Substitutions in an antibody Fv against a phosphoglycerate dehydrogenase

The surface this binder covers centres on a helix near the start of the target chain, where tryptophans and small hydrophobic residues lie among a glutamate, a glutamine and a histidine. A neighbouring strand offers another glutamate. The target is phosphoglycerate dehydrogenase from Bifidobacterium moukalabense, possibly just one domain of it. Every structure and binding effect described here is computed, and none is measured.

The target sequence: MNNVLSIAWKLEWLQVHGYVREINGEQTLSTKALSLISKVPVVRLRLAVAKGMLEEGNTFHIPEDMLRDMRRGIKELQAKYNTTSMIEILYAEATK

The starting Fv: VH: QVQLTESGPGLVAPSQSLSITCTVSGFSLTSLGDHWVRQPPGKGLEWLVVIYYNGSSSYNSALKSRLSISKDNSKSQVFLKMNSLQTDDTAMYYCARGMSAKYWGQGTTLTVSS VL: DIELTQSPATLSVTPGDSVSLSCRASQSVKKELHWYQQKSHESPRLLIKYATQSLSGIPSRFSGSGSGTDFTLSINSVETEDFGMYFCQQSFREQLTFGGGTKLEIK

Predicted structure:
Amino acid sequence: MNNVLSIAWKLEWLQVHGYVREINGEQTLSTKALSLISKVPVVRLRLAVAKGMLEEGNTFHIPEDMLRDMRRGIKELQAKYNTTSMIEILYAEATK
Amino acid sequence: QVQLTESGPGLVAPSQSLSITCTVSGFSLTSLGDHWVRQPPGKGLEWLVVIYYNGSSSYNSALKSRLSISKDNSKSQVFLKMNSLQTDDTAMYYCARGMSAKYWGQGTTLTVSS
Amino acid sequence: DIELTQSPATLSVTPGDSVSLSCRASQSVKKELHWYQQKSHESPRLLIKYATQSLSGIPSRFSGSGSGTDFTLSINSVETEDFGMYFCQQSFREQLTFGGGTKLEIK
């Protein structure tokens, strides 16, 4: 028997497990979460943060090769899960 | 600090409906679900329902036909209605926030009696 | 529904004893298991979240362990204020459920 979990429940789950933060009423992804949905290794994203090229929830001057890799990973996962919902994709990757 | 406060009628006759309100004050994350949980005297906790920021909700399947939940985000209030009350619905009714519920109200007692 | 079975139903101890309370789930809840204390005439108080995570303001004598189906709440050197009811609760599914509770009482 499968229970379909609501998107609101998945968002709460993602938030309490450190994948999503709420800042001033807006949801932002952690670097761990961004790595999961983009398939870019977390180490690479953390280096970009250390260099001031990326901030959680914000982008600055991301290198074009990294941005391309992120877009490709996102599209791959959207196809894998047949959805464009970031919350659905992130939850599926985080719980596998 | 987040505070939750329940208010309700206290005493209700059998077959009538319960309407109780949870008022939430203080800052907390908007993604956390608001829950109702009841506890009959001397017994354990029974989860009833959750409602989220967008109005989506999920009910205890055994009680779903008698429960209705709604919320008014502008007033920070959550409303529970329970129909067809019987004496075994007598309990303390709590609201709580979060799936690992850190925030609980003090509860409101409902007695269902003739 | 995921059924949570707590044992023992009652645990009688002397202050200073160390105790373990058991919660068993009817199916795996991974680490999505939480522990509450409830004293007479009070609301439940969250002690441990996600099986093992401590919370600010909870005495360090409380600890949690386990994953999957078998979980334990441990109280090292019980104090007189610890007597009361203890409940486990799972959030692995949206249909939340609580265990039946363990009463911790003075011997």

Numbering runs sequentially along each chain, without an antibody numbering scheme. Binder residues are marked heavy or light, and all others belong to the target. Each step makes one substitution in the incumbent, the best design so far, and is judged against it.

We begin in CDR-H1, where heavy Gly33 makes a backbone hydrogen bond to the target's Glu12. Tighter or looser binding after heavy p.Gly33Asp?

Prediction: much looser. The variant has no reliable pose, so its contacts cannot be read. Aspartate probably brings both bulk and negative charge too close to the Glu12 carboxylate.

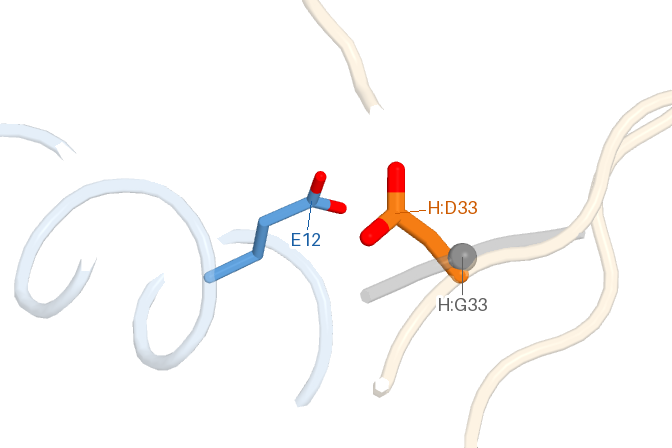
Heavy p.Gly33Asp laid onto the earlier pose beside Glu12, with the old side chain gray, the new one orange and target residues blue, as in all close-ups. Dashes in these pictures mark polar contacts in a single prediction; the text goes by what most predictions agree on, which may be fewer bonds.

Heavy Tyr53, in CDR-H2, only grazes Leu11. What is the expected binding outcome of heavy p.Tyr53Glu?

Prediction: probably diminished binding. The glutamate finds no lasting partner. Heavy Thr30 gains contact with Gln15 but loses its side-chain bond to Glu22, and heavy Ser31 lets go of Leu11 and Gln15. The ring may help to seat the neighbouring loop despite its faint contact.

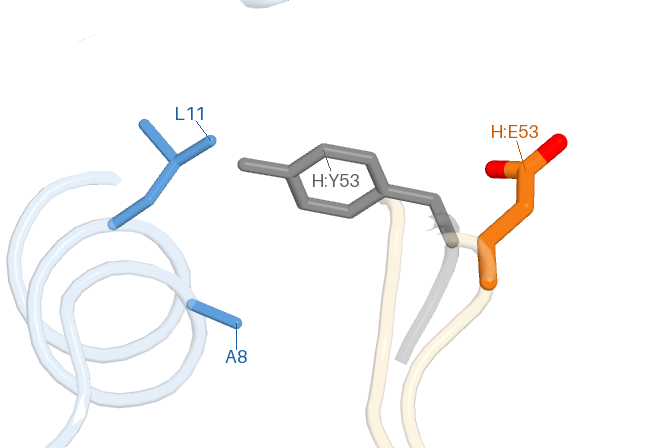
Heavy p.Tyr53Glu, shown with the target's Ala8 and Leu11.

In CDR-H3, heavy Gly98 lies just within reach of Glu12. What does heavy p.Gly98Gln do to predicted affinity?

Prediction: it lowers it. The glutamine and heavy Met99 both gain packing against Val16, while heavy Leu32 comes away from Glu12. Added contact is no guarantee of improvement, and a side chain here may disturb how the loops fit together.

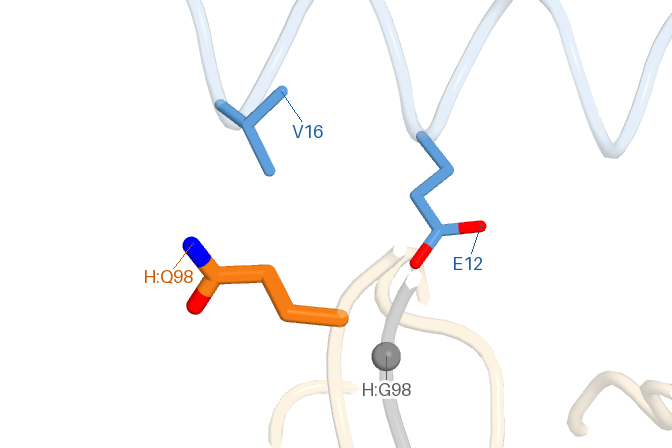
Heavy p.Gly98Gln, shown with the target's Glu12 and Val16.

Light Tyr50, in CDR-L2, rests against His17. Any binding penalty from light p.Tyr50Asn?

Prediction: yes, a penalty. Asparagine only brushes Val16 and His17, and a new contact between light Glu94 and Leu5 does not make up the difference. A short amide seems a poor replacement for the broad face of a ring.

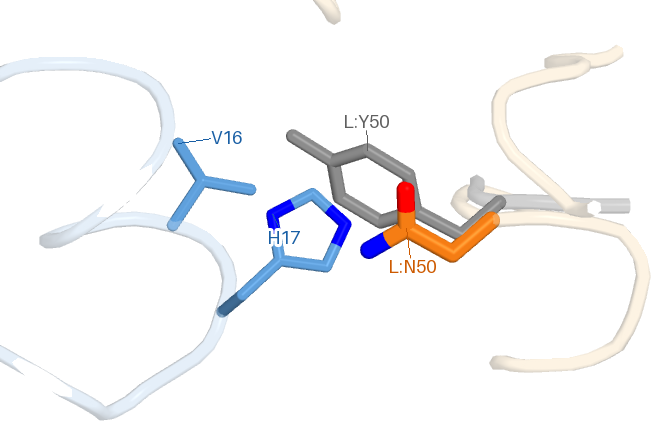
Light p.Tyr50Asn, shown with the target's Val16 and His17.

Light Glu32, in CDR-L1, hydrogen-bonds to Trp13 and His17. How does light p.Glu32Val fare against the incumbent?

Prediction: it fares far worse, and no dependable pose emerges. A carboxylate can accept hydrogen bonds from the ring NH groups of tryptophan and histidine. Valine is shorter and cannot, which probably explains the loss.

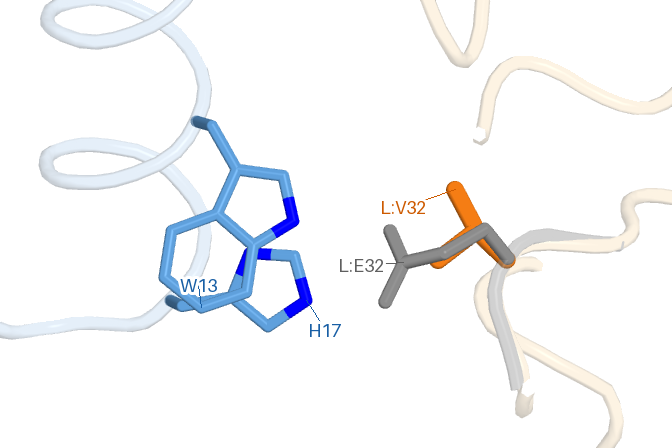
Light p.Glu32Val laid onto the earlier pose, with the target's Trp13 and His17.

Return to light Tyr50 and its packing against His17. Tighter or looser binding after light p.Tyr50Ser?

Prediction: looser. Serine hardly reaches His17, although light Glu32 gains packing on Trp13. Two small polar replacements have now fallen short, which suggests that a hydroxyl or amide cannot stand in for the ring.

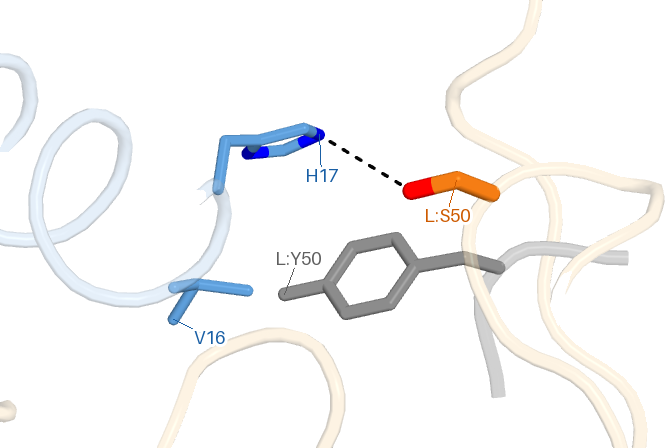
Light p.Tyr50Ser, shown with the target's Val16 and His17.

Consider heavy Gly33 again, with its backbone bond to Glu12. What binding outcome should we expect from heavy p.Gly33Gln?

Prediction: probably diminished binding. Glutamine merely skims Trp9 and Glu12, and the backbone bond is gone. Heavy Leu32 loses its contact with Glu12, heavy Tyr52 its hydrogen bond to that residue, and heavy Ser31 its contact with Leu11. Since a neutral side chain also costs something, space is probably tight here, with aspartate's charge a further burden.

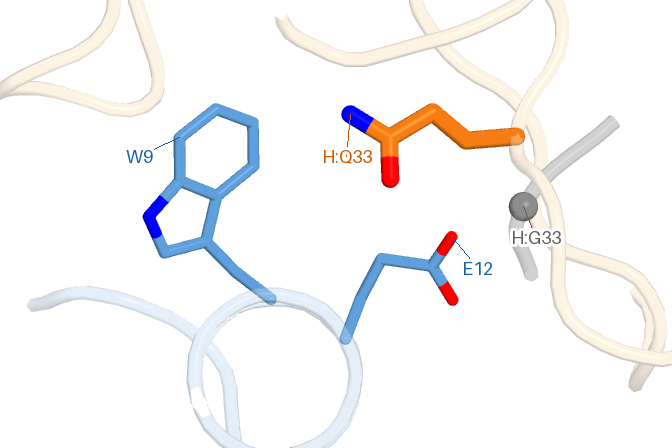
Heavy p.Gly33Gln, shown with the target's Trp9 and Glu12.

Next door, heavy Leu32 lies against Glu12. What does heavy p.Leu32Tyr do to predicted affinity?

Prediction: it raises it greatly, and this variant becomes the incumbent. The pose shifts. Tyrosine packs against Gln15 and Glu22 and hydrogen-bonds to the Glu22 backbone. Heavy Ser31 gives up Leu11 and its side-chain bond to Gln15, now bonding to Gln15 through the backbone and engaging Glu22, while heavy Thr30 loses its side-chain bond to Glu22. A long ring with a polar tip seems able to bridge helix and strand as leucine cannot, though the rearranged neighbours may supply part of the gain.

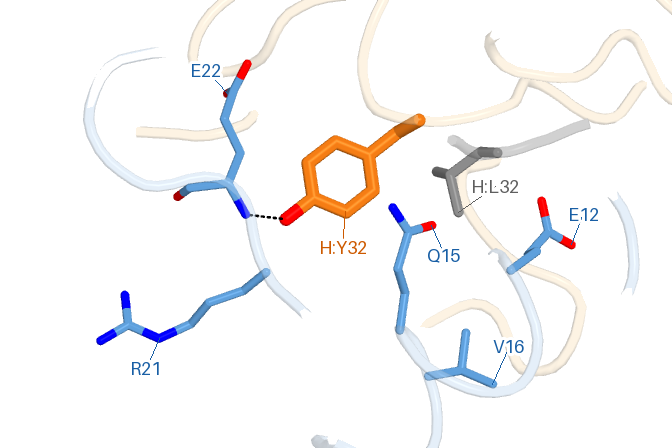
Heavy p.Leu32Tyr, shown with the target's Glu12, Gln15, Val16, Arg21 and Glu22.

In this incumbent, light Glu32 still bonds to Trp13 and His17. Any binding penalty from light p.Glu32Met?

Prediction: yes, a severe one, again without a trustworthy pose. Methionine has roughly the reach of glutamate but lacks its charge and strong hydrogen-bond acceptors. Taken with valine, this points to a need for polar chemistry that length alone cannot meet.

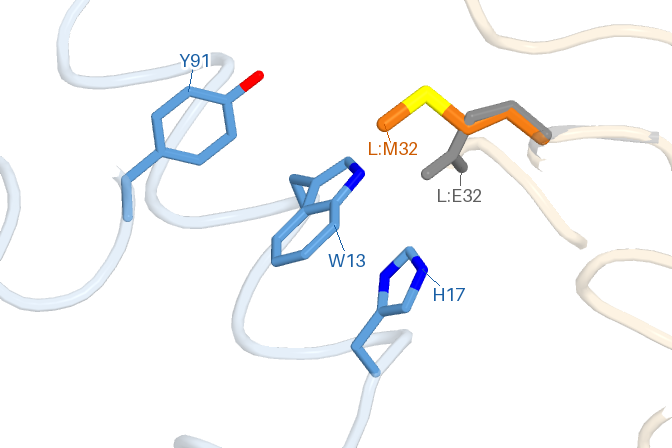
Light p.Glu32Met laid onto the earlier pose, with the target's Trp13, His17 and Tyr91.

Light Ser91, in CDR-L3, makes only glancing contact with Trp9. How does light p.Ser91Leu compare with the incumbent?

Prediction: it fares far worse. Leucine is no better engaged with Trp9, and heavy Ser100 picks up contact with Val16. These contacts do not explain so large a drop. Crowding between the two antibody chains is one possibility.

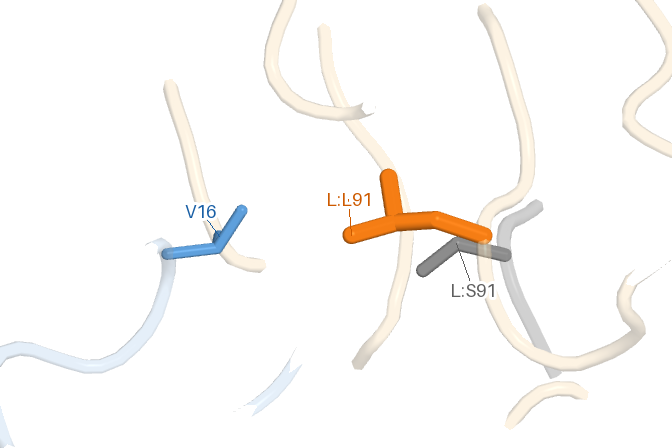
Light p.Ser91Leu, shown with the target's Val16.

Heavy Gly98 now sits at the fringe of both Glu12 and Val16. Tighter or looser binding after heavy p.Gly98Arg?

Prediction: looser. Arginine packs against both residues but shows no salt bridge to Glu12, and light Tyr50 loses a hydrogen bond that it makes to His17 in the incumbent. As with glutamine, a long side chain adds contact yet apparently unsettles its surroundings.

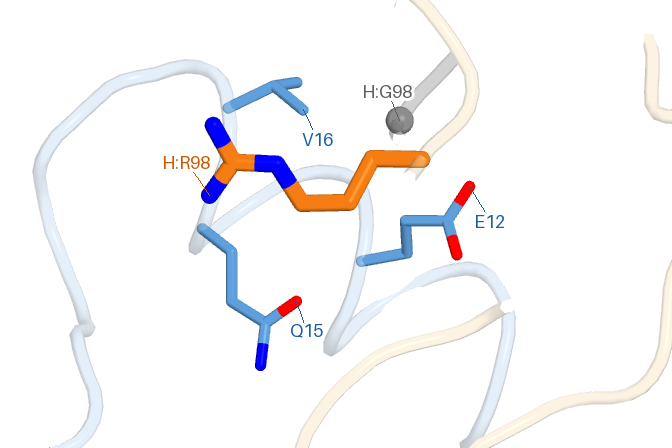
Heavy p.Gly98Arg, shown with the target's Glu12, Gln15 and Val16.

In the current pose, light Tyr50 packs against Val16 and His17, and hydrogen-bonds to His17 and the Val16 backbone. What is the expected binding outcome of light p.Tyr50Phe?

Prediction: probably improved binding, and the substitution joins heavy Tyr32 in the incumbent. Phenylalanine keeps the packing on both residues without the hydrogen bonds, and light Glu32 loses its bond to Trp13. Read alongside asparagine and serine, this suggests that the ring is what counts. The hydroxyl's bonds may not repay the cost of taking it out of water.

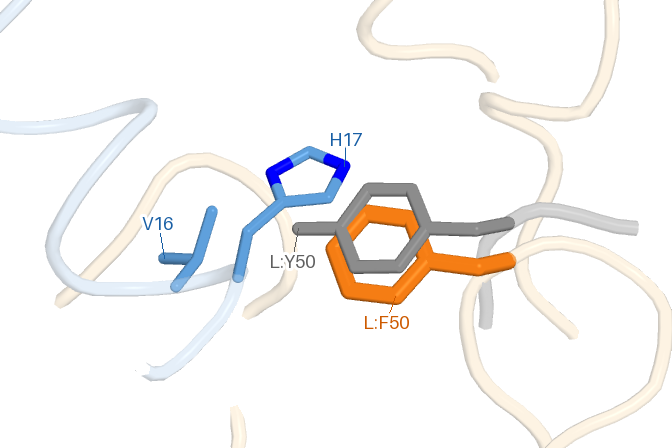
Light p.Tyr50Phe, shown with the target's Val16 and His17.

Heavy Ser31 makes backbone hydrogen bonds with Gln15 and Gln27, and both bonds to and packs against Glu22. What does heavy p.Ser31Trp do to predicted affinity?

Prediction: it lowers it sharply. Tryptophan lies against Leu11, Gln15 and Glu22 and bonds to Glu22, but the backbone bonds disappear. Heavy Tyr32 leaves Glu22 for Glu12 and Val16, heavy Ser28 loses its backbone bond to Glu22, and heavy Gly33 regains its bond to Glu12. The bulky indole seems to push the loop out of its favourable arrangement along the strand.

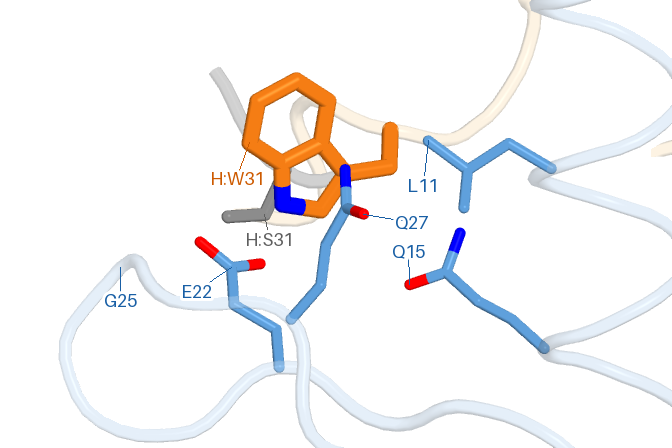
Heavy p.Ser31Trp, shown with the target's Leu11, Gln15, Glu22, Gly25 and Gln27.

Heavy Tyr52, in CDR-H2, covers Ala8, Trp9 and Glu12. Any binding penalty from heavy p.Tyr52Arg?

Prediction: yes, a large one, with no credible pose to inspect. Arginine could in principle pair with Glu12, but a flexible, charged chain probably cannot replace a flat ring over the nonpolar surface of Ala8 and Trp9.

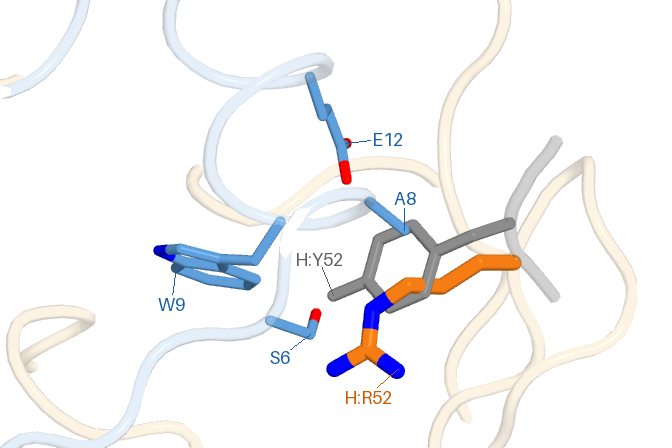
Heavy p.Tyr52Arg, shown with the target's Ser6, Ala8, Trp9 and Glu12.

Heavy Tyr32 packs against Gln15 and Glu22 and bonds to the Glu22 backbone. How does heavy p.Tyr32Asn fare against the incumbent?

Prediction: it fares far worse. Asparagine bonds to Glu12 instead, and heavy Ser28 and Ser31 lose their bonds to Glu22. Heavy Ser31 returns to Leu11 and its side-chain bond with Gln15, and heavy Gly33 to Glu12, much as in the starting design. Like leucine, asparagine appears too short to hold the loop against the strand.

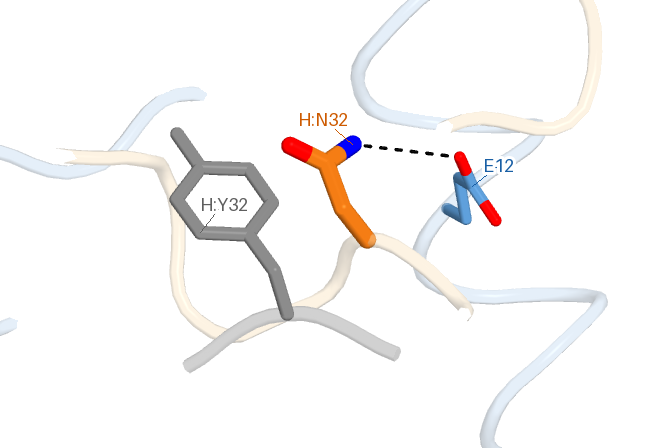
Heavy p.Tyr32Asn, with the old binder laid onto the new pose, shown with the target's Glu12.

Heavy Tyr53 now nestles against Ala8 and Leu11. Tighter or looser binding after heavy p.Tyr53Thr?

Prediction: looser. Threonine retains only a faint touch on Leu11, and heavy Ser28 loses its backbone bond to Glu22. As with glutamate, removing the ring loosens contacts in CDR-H1, so it may both cover a hydrophobic patch and support that loop.

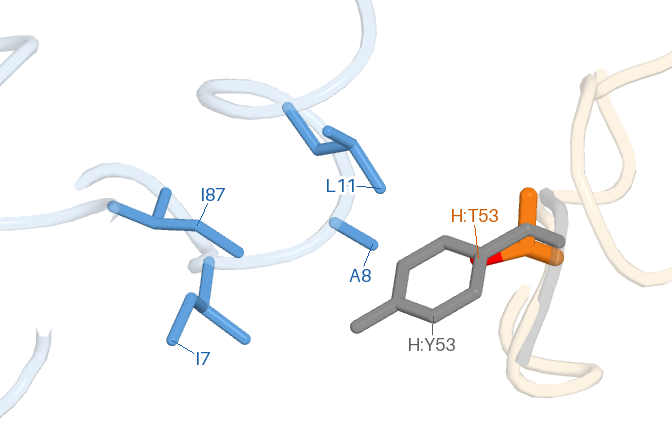
Heavy p.Tyr53Thr, shown with the target's Ile7, Ala8, Leu11 and Ile87.

Light Glu94, in CDR-L3, leans on Trp9. What binding outcome should we expect from light p.Glu94Met?

Prediction: probably diminished binding. Methionine also packs against Trp9, and light Glu32 even recovers its bond to Trp13, so the contacts leave the decline unexplained. A charged side chain may simply suit this position better.

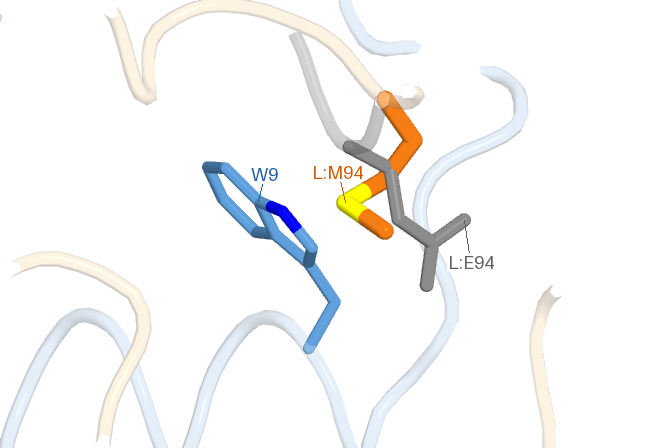
Light p.Glu94Met, shown with the target's Trp9.

The best design overall carries heavy p.Leu32Tyr and light p.Tyr50Phe. It is predicted to bind far better than the starting Fv, and its interface is modelled with confidence.

Its sequence: VH: QVQLTESGPGLVAPSQSLSITCTVSGFSLTSYGDHWVRQPPGKGLEWLVVIYYNGSSSYNSALKSRLSISKDNSKSQVFLKMNSLQTDDTAMYYCARGMSAKYWGQGTTLTVSS VL: DIELTQSPATLSVTPGDSVSLSCRASQSVKKELHWYQQKSHESPRLLIKFATQSLSGIPSRFSGSGSGTDFTLSINSVETEDFGMYFCQQSFREQLTFGGGTKLEIK

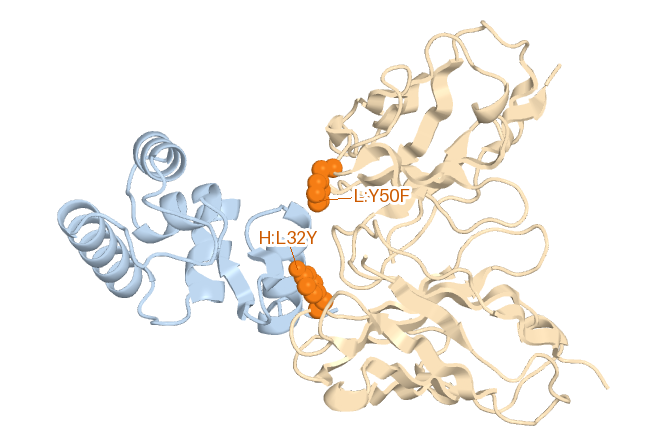
The final complex, with the target pale blue, the binder pale orange and the side chains that differ from the start as orange spheres.

So what does this target want from a binder? The predictions favor aromatic rings along its helix: tyrosines at heavy 52 and 53 over Ala8, Trp9, Leu11 and Glu12, and phenylalanine at light 50 over Val16 and His17. Above all, they favor tyrosine at heavy 32, reaching from Gln15 to Glu22, beside a small heavy Ser31 that lets the loop hydrogen-bond to the strand. Light 32 is best kept as a glutamate facing His17, and glutamate is also preferred to methionine at light 94. Heavy Met99 spans Trp9, Glu12, Trp13 and Val16, and heavy His35 bonds to Glu12, although neither is tested by substitution.

The predictions argue against adding bulk at heavy Ser31, Gly33 and Gly98 or at light Ser91, against trading the rings for smaller polar or charged side chains, and against a hydrophobic residue at light 32. They favor side chains that fit the surface while leaving the neighbouring loops well seated, even when an alternative offers more contact or another hydrogen bond.